# Nanobody design against a dephospho-CoA kinase

The starting design is a nanobody modelled against a helical face of dephospho-CoA kinase from an unclassified Candidatus Melainabacteria. All structures and binding outcomes here are computed, not measured.

Target: MKNILASDSPYLIGITGGFGTGKSLAGKILEGAGITVIDTDEIVKNILETKNNITLTIQNEFGAGIIINKPGEYINRKALAKIIFNDDLKRKKLESILHPEVNKVLDYFILQNKDKSIIAVLVPLLFECHLESFYNEIWCVTCKSEIQLERLLKKGFTPDEIKLRINSQLPIKEKTKKSNFVIDNSDTIDETKKQVLSRLTELVQSNHNPRLSGDK

Starting nanobody: QVQLQESGGGLVQAGGSLRLSCAASGTIFSDNVMGWYRQAPGKERELVAGIFSTGIIIYADSVKGRFTISRDNAKNTVYLQMNSLKPEDTAVYYCAVIILNGRYGRVGETYWGQGTQVTVSS

Backbone model:
């Protein structure tokens, strides 16, 4: 593979969507196709697993009652979630503490994968945090609202929790309008896979960026 | 400029332990990650563990639960305690210091040690 165009960084795909629309499935399909995928929710989990300056800041803000300090879990994520449920001010405060650190860890992972042609990043709040310019293109994972509701109820969320979570985010129609590509995850896994792989192929074939045209 | 010196490698039986150390000399400013990478013959270099100046820790899945990374900021030294070693852990282990240059660059300066051999016999 020849890298003729002067691009020293991977092509970054930001993948967003609505609560419960299936971003993780899109990520798994891309991983199966050999694409490096970074999940920002896993970055948050890593930050909260150990005692560090960030978890100490969170403890100072939200109290010692959120510390569980057991293997693999320093911050009690359930307790923290309970505190910020229905409290928009506290939720925004937590986000202001976490988001800068998530971005630093993301930058580290991108740097560690600088030899890759494509990196996909799962970013639930991509538009809400105004992260559009960080990505070369943006995908939005959607599904029909009745399918979204059905799937979330099966996962054990109550109707009130679902409504709150959806209403706390930018409407999905606005996310689709702002995105370069929209995945409909209303049907089977195979139909979602077809959409993901078709876009990936289209992207590689139509682009002269050496990072995208590399053979594997 | 940052210079790195690894120590603690060697030959060990499967199930055994080793402790790697890496001392950094020179000036390390701003946000950084100190870490360990490894490269087995015929394979690409891979992350083993990293520890941010803030204390955030990242482990590769293959070593989580068996390896422990730590750092001593006063000595600019990073440690890797390797327990329950397997023949698959055989590799040259490299210390690294990664200086994060900010969000939009996606560019950081990475300084590497010379590497220390770890060999795990079956």
């Amino acid at each position: 593979m020849k890298n003729i165009l002067a691009s020293d960084s991977p092509y970054l795909i930001g993948i967003t969507g609505g609560f419960g629309t299936g971003k993780s499935l899109a990520g798994k399909i891309l991983e199966g196709a050999g694409i490096t995928v970074i999940d920002t929710d896993e970055i948050v989990k890593n930050i909260l697993e150990t005692k560090n300056n960030i978890t100490l800041t969170i403890q100072n803000e939200f109290g010692a009652g959120i510390i569980i300090n057991k293997p693999g879990e320093y911050i009690n994520r359930k307790a923290l979630a309970k505190i910020i449920f229905n409290d928009d001010l506290k939720r925004k405060k937590l986000e202001s503490i976490l988001h800068p650190e998530v971005n630093k860890v993301l930058d580290y992972f991108i740097l560690q994968n600088k030899d890759k042609s494509i990196i996909a990043v799962l970013v639930p709040l991509l538009f809400e945090c105004h992260l559009e310019s960080f990505y070369n293109e943006i995908w939005c994972v959607t599904c029909k609202s009745e399918i979204q509701l059905e799937r979330l109820l099966k996962k054990g969320f109550t109707p009130d929790e679902i409504k709150l979570r959806i209403n706390s985010q930018l409407p999905i129609k606005e996310k689709t309008k702002k995105s370069n590509f929209v995945i409909d995850n209303s049907d089977t896994i195979d139909e979602t896979k077809k959409q993901v792989l078709s876009r990936l192929t289209e992207l590689v074939q139509s682009n002269h960026n050496p990072r995208l045209s590399g053979d594997k | 400029q940052v210079q790195l010196q690894e120590s603690g490698g060697g030959l060990v039986q499967a199930g055994g332990s080793l402790r790697l150390s890496c001392a950094a000399s020179g000036t390390i400013f701003s946000d950084n990650v100190m870490g360990w990478y490894r490269q087995a013959p015929g394979k690409e270099r891979e992350l083993v563990a990293g520890i941010f100046s803030t204390g955030i820790i990242i482990y590769a899945d293959s070593v989580k639960g068996r390896f422990t990374i730590s750092r001593d900021n006063a000595k600019n030294t990073v440690y890797l305690q390797m327990n329950s070693l397997k023949p698959e852990d055989t590799a040259v282990y490299y210390c690294a210091v990664i200086i994060l240059n900010g969000r939009y660059g996606r560019v950081g300066e990475t300084y590497w040690g010379q590497g220390t051999q770890v060999t795990v016999s079956s």

Numbering is sequential along each chain, not by an antibody scheme. The binder's Val33, Phe52 and Leu100 gather around target Tyr108, while Tyr37 hydrogen-bonds to target Tyr108 and Gln112. In CDR2, Thr54 pairs its backbone with target Asn53, and Ile56 and Ile58 cover neighbouring, largely nonpolar surface. Binder Asp31 and Lys64 form salt bridges with target Lys104 and Glu49, respectively, and CDR3's Arg106 reaches target Leu12 and Phe134.

Each step is compared with the parent, the best design so far.

## 1. Binder Asp31 and Thr110

With tryptophan in place of both Asp31 (CDR1) and Thr110 (CDR3), predicted affinity decreases sharply. Trp31 lies against target Lys104 but cannot replace the salt bridge, a plausible cost. Trp110 gains packing on target Leu111 and Gln112, while binder Ile56 and Arg106 each lose a contact. The starting design remains the parent.

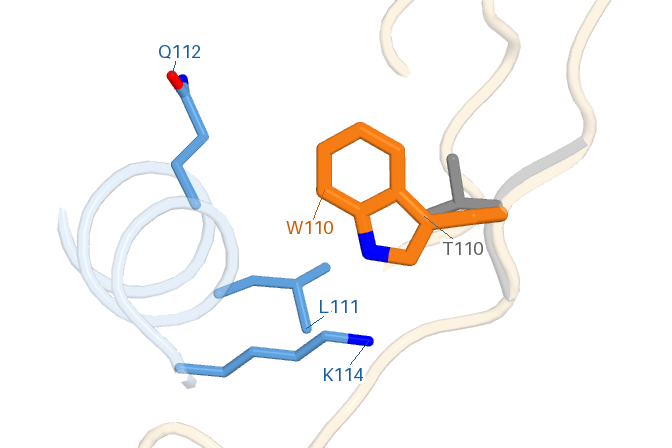
Tryptophan in place of Thr110 near target Leu111, Gln112 and Lys114, with the old side chain gray, the new one orange and target residues blue. Each close-up shows one of several predicted models, with close polar atoms joined by dashes; a bond that most other predictions lack is treated as absent in the text.

## 2. Binder Val33 and Leu100

Phenylalanine in place of Val33 (CDR1) and tryptophan in place of Leu100 (CDR3) greatly reduce predicted binding. No reliable complex emerges. Both original residues touch target Tyr108, so two larger rings may crowd it. Neither is kept.

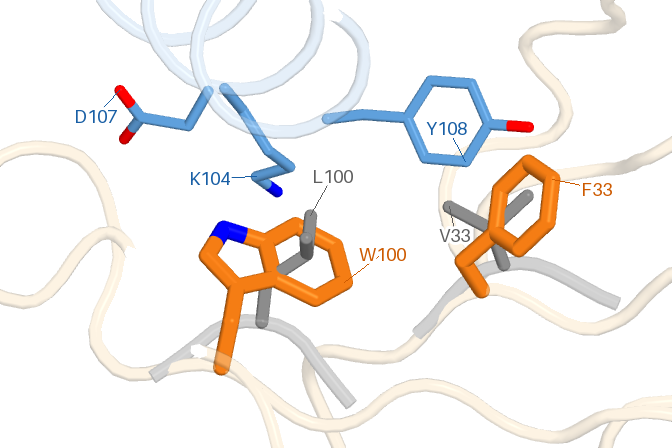
Phenylalanine in place of Val33 and tryptophan in place of Leu100, with target Lys104, Asp107 and Tyr108.

## 3. Binder Ile57 and Arg103

Threonine in place of Ile57 (CDR2) and leucine in place of Arg103 (CDR3) leave predicted binding essentially unchanged. Both positions had been peripheral. Now Thr57 makes a backbone hydrogen bond to target Asn46, and Leu103 meets target Asn103 and Phe134. CDR2 gains target Glu101 but loses some other packing, perhaps an even trade. The parent stays.

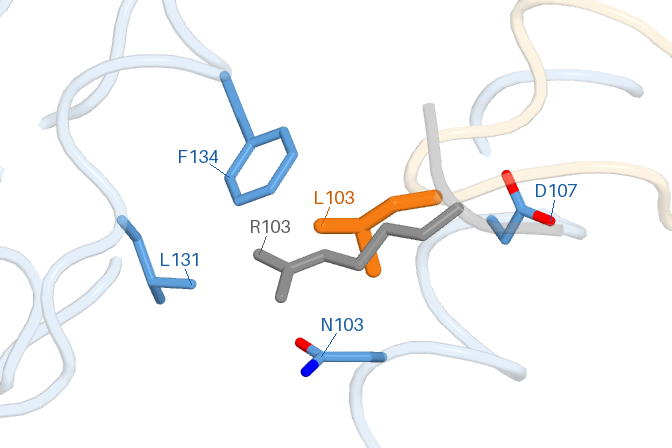
Leucine in place of Arg103, with target Asn103, Asp107, Leu131 and Phe134.

## 4. Binder Thr54 and Leu100

The variant with tryptophan in place of Thr54 and isoleucine in place of Leu100 is predicted to bind far more weakly. Trp54 still bonds to target Asn53 and adds contacts with Glu101 and Lys104. Ile100, however, loses target Tyr108, possibly because its earlier branching changes its reach. Both are dropped.

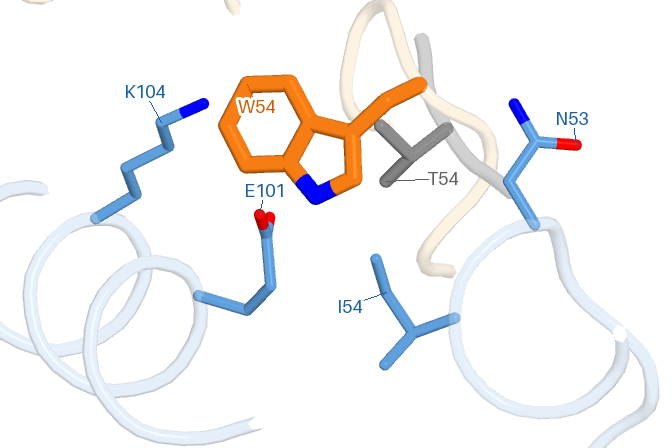
Tryptophan in place of Thr54, with target Asn53, Ile54, Glu101 and Lys104.

## 5. Binder Ile58 and Leu100

Predicted affinity is lower with leucine in place of Ile58 and proline in place of Leu100. Leu58 adds target Tyr108 to its Asn46 and Phe109 contacts, and Pro100 touches target Asp107 as well as Tyr108. These gains do not explain the decline, though proline may constrain CDR3 unfavorably. The parent stands.

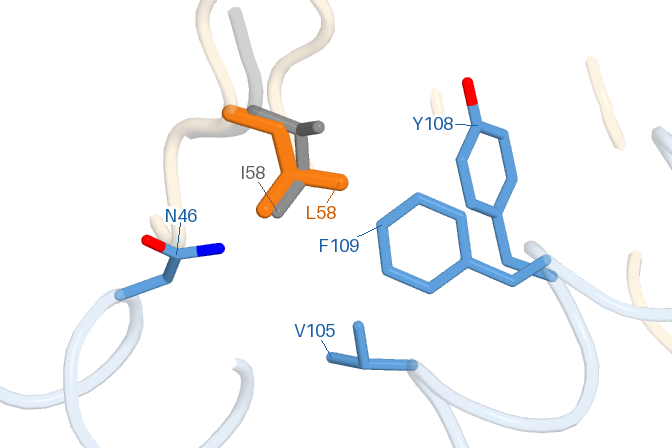
Leucine in place of Ile58, with target Asn46, Val105, Tyr108 and Phe109.

## 6. Binder Leu100 and Arg106

Phenylalanine in place of Leu100 and tyrosine in place of Arg106 give what is expected to be a weaker binder. Phe100 retains target Tyr108. Tyr106 only grazes the surface, giving up arginine's packing on target Leu12 and hydrogen bond to the Phe134 backbone, which may account for the decline. Neither carries forward.

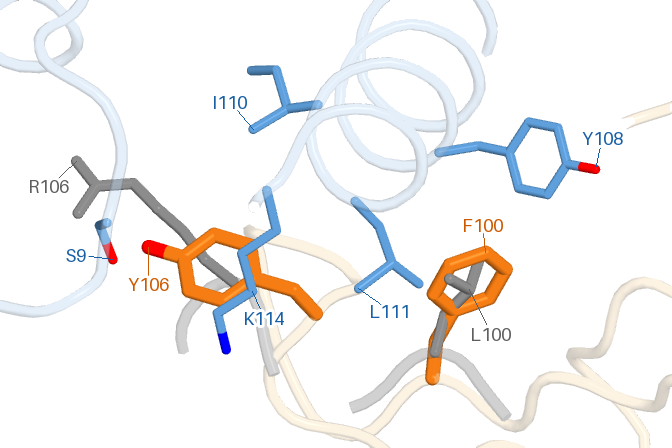
Phenylalanine in place of Leu100 and tyrosine in place of Arg106, with the old binder overlaid on the new pose near target Ser9, Tyr108, Ile110 and Leu111.

## 7. Binder Ile98 and Thr110

With alanine in place of Ile98 and tryptophan in place of Thr110, both in CDR3, predicted affinity is about the same. Formerly marginal, both positions now meet target Tyr108, and Trp110 also covers Leu111 and Gln112. This casts suspicion on the Asp31 substitution in step 1, although Ala98 may be making room for the ring here. The parent is retained.

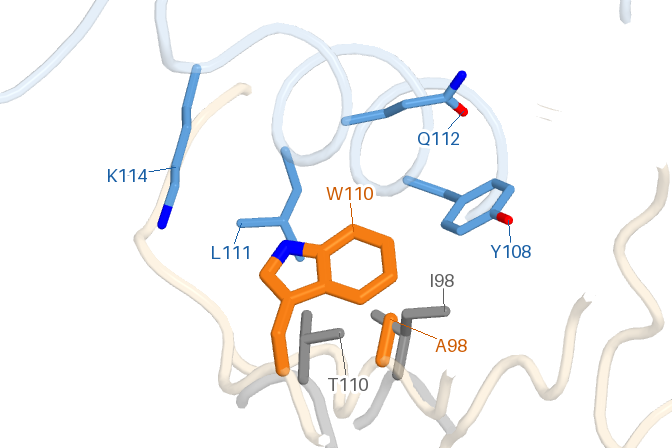
Alanine in place of Ile98 and tryptophan in place of Thr110, with target Tyr108, Leu111, Gln112 and Lys114.

## 8. Binder Phe52 and Arg106

Predicted binding is greatly reduced by proline in place of Phe52 (CDR2) and glutamate in place of Arg106. The complex cannot be modelled with confidence. Proline removes a ring from target Val105 and Tyr108, and glutamate cannot donate arginine's hydrogen bond, so either could be responsible. Both are discarded.

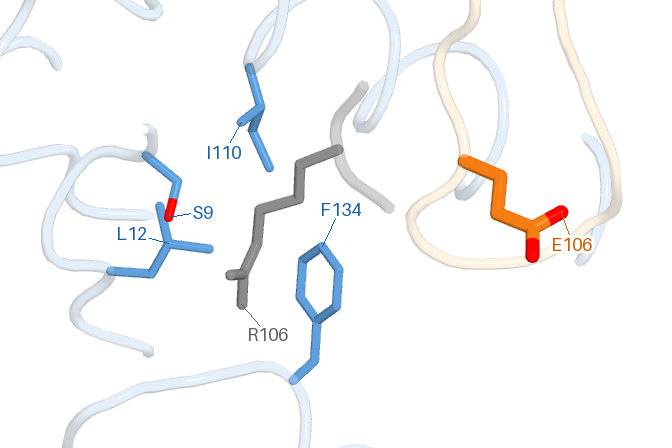
Glutamate in place of Arg106, overlaid on the parent's pose, with target Ser9, Leu12, Ile110 and Phe134.

## 9. Binder Phe52 and Val107

Isoleucine in place of Phe52 and leucine in place of Val107 (CDR3) make predicted affinity much lower. Position 107 has no persistent contact before or after. Ile52 keeps target Val105 but loses Tyr108, suggesting that the aromatic ring matters beyond being hydrophobic. The binder's Lys64 salt bridge also disappears. The parent is unchanged.

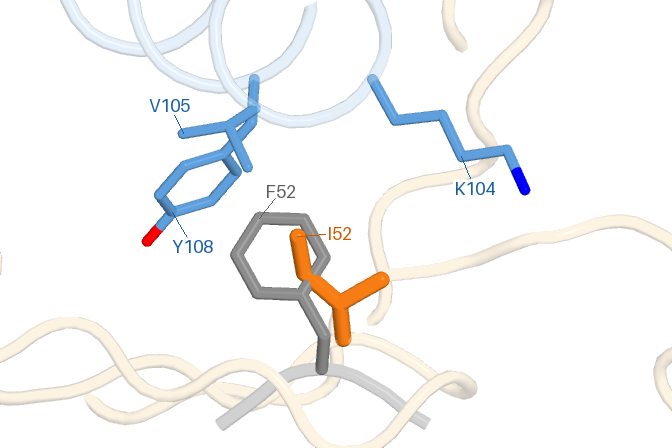
Isoleucine in place of Phe52, with target Lys104, Val105 and Tyr108.

## 10. Binder Val33 and Arg106

With serine in place of Val33 and leucine in place of Arg106, the design is expected to be a much weaker binder. Ser33 still touches target Tyr108 but offers it less nonpolar surface. Leu106, like tyrosine earlier, misses target Leu12 and Phe134. Both losses may contribute, and neither substitution is kept.

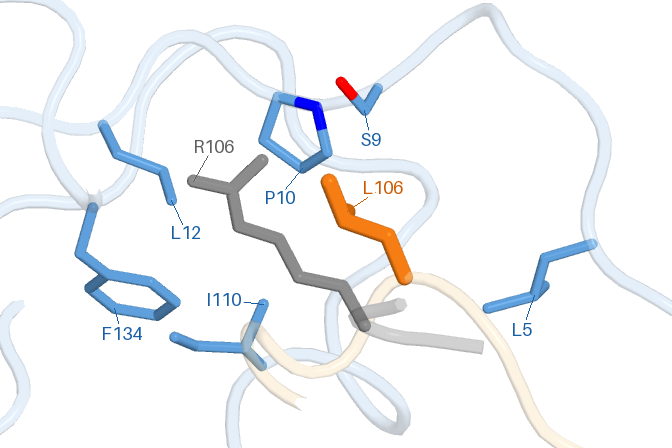
Leucine in place of Arg106, with target Ser9, Pro10, Leu12, Ile110 and Phe134.

## 11. Binder Ile56 and Gly108

Predicted affinity decreases with tyrosine in place of both Ile56 and Gly108 (CDR3). Tyr56 trades target Ile54 for Asn46, and the binder's new Tyr108 engages target Asp107 and Leu111. Meanwhile binder Lys64 loses its salt bridge and Arg106 leaves target Leu12, so the added bulk may shift the fit. The starting design is still the parent.

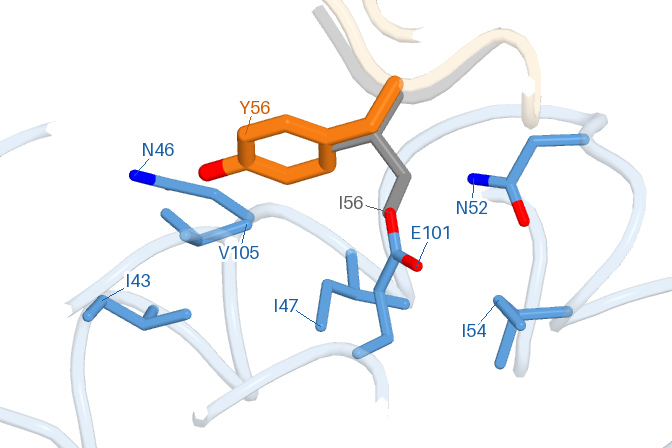
Tyrosine in place of Ile56, with target Asn46, Ile47, Ile54, Glu101 and Val105.

## 12. Binder Thr54 and Ile57

Serine in place of Thr54 and threonine in place of Ile57 improve predicted binding. Ser54 keeps the backbone pairing with target Asn53 and adds a hydrogen bond to Glu101, while Thr57 again bonds to target Asn46. Both bonds have appeared without any overall gain, so the benefit may lie in how the smaller residues seat CDR2. This design becomes the parent.

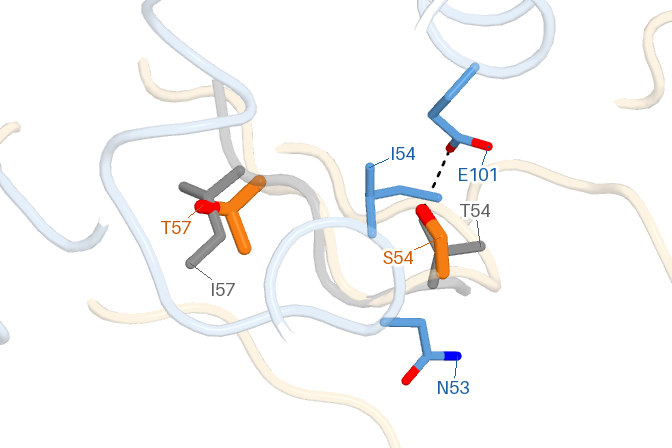
Serine in place of Thr54 and threonine in place of Ile57, with target Asn53, Ile54 and Glu101.

## 13. Binder Phe52 and Gly102

Arginine in place of Phe52 and histidine in place of Gly102 (CDR3) cause a steep fall in predicted affinity. No dependable pose is found. A charged side chain probably suits target Val105 and Tyr108 poorly, though replacing a flexible glycine near target Asp107 could also hurt. The step 12 design remains the parent.

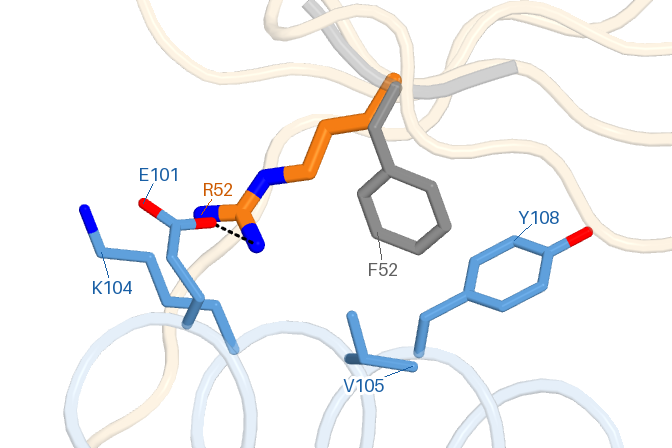
Arginine in place of Phe52, with target Glu101, Lys104, Val105 and Tyr108.

## 14. Binder Ile56 and Tyr104

With valine in place of Ile56 and phenylalanine in place of Tyr104 (CDR3), the design is predicted to bind more tightly. Val56 holds the same target residues, Ile47, Asn52 and Glu101, with less bulk. Phe104 keeps target Phe134 but loses Leu106, Ile110 and a backbone bond to Asp107. The binder regains its Lys64 salt bridge, and Ile98 settles on target Tyr108, which may outweigh those losses. Both substitutions carry forward.

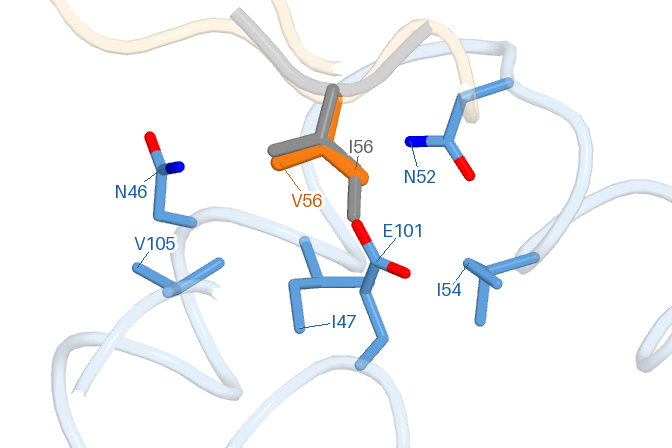
Valine in place of Ile56, with target Ile47, Asn52, Ile54, Glu101 and Val105.

## 15. Binder Ile58 and Gly108

Predicted affinity increases with valine in place of Ile58 and serine in place of Gly108. Val58 preserves packing on target Tyr108 and Phe109, while Ser108 stays at the edge. Framework Leu47 and Tyr37 gain packing on target Tyr108 and Gln112, respectively, suggesting closer seating, although binder Glu44 now approaches the like-charged target Asp115. Both substitutions are kept.

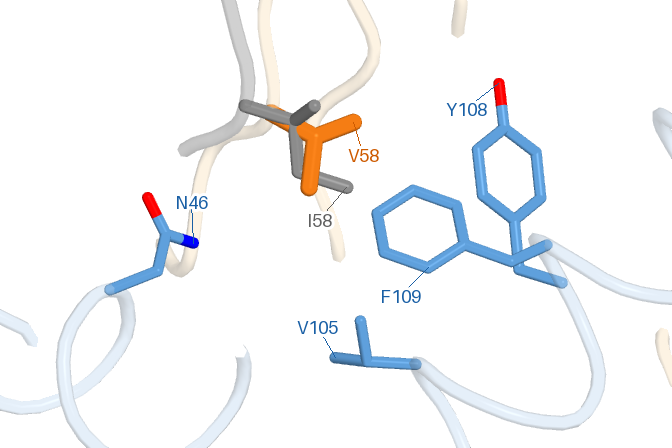
Valine in place of Ile58, with target Asn46, Val105, Tyr108 and Phe109.

## What this target wants from a binder

The best design comes from step 15 and carries Ser54, Val56, Thr57, Val58, Phe104 and Ser108. Its interface is confidently modelled, and its predicted affinity is far higher than the starting design's.

Final nanobody: QVQLQESGGGLVQAGGSLRLSCAASGTIFSDNVMGWYRQAPGKERELVAGIFSSGVTVYADSVKGRFTISRDNAKNTVYLQMNSLKPEDTAVYYCAVIILNGRFGRVSETYWGQGTQVTVSS

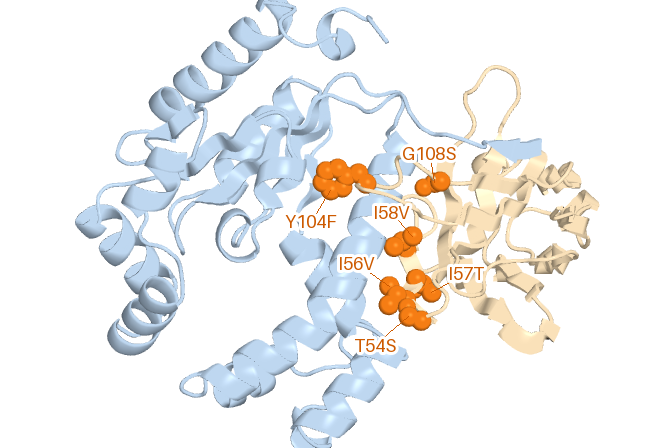
The final complex, with the target pale blue, the binder pale orange and side chains that differ from the start as orange spheres.

Substitutions came in pairs, so single-position preferences are inferences. The predictions favor enclosing target Tyr108 with aromatic binder residues at 37 and 52 and aliphatic ones at 33, 47, 58, 98 and 100. CDR2 fares best with compact side chains: serine at 54 and threonine at 57 for hydrogen bonding, and valines at 56 and 58 for packing. Binder Asp31 and Lys64 complement target Lys104 and Glu49.

In the final model, binder Phe104 recovers the contacts lost in step 14 and also reaches target Leu12 and Tyr135, supporting an aromatic residue on that hydrophobic patch. Binder Arg106 no longer makes its original contacts there, but every variant replacing it had lower predicted affinity.

The predictions argue against replacing binder Phe52 or Leu100, removing the salt bridges, or putting large rings at 31, 33, 54 and 56. Extra contacts from bulky residues never improved predicted binding, whereas modest trimming of CDR2 accompanied every gain.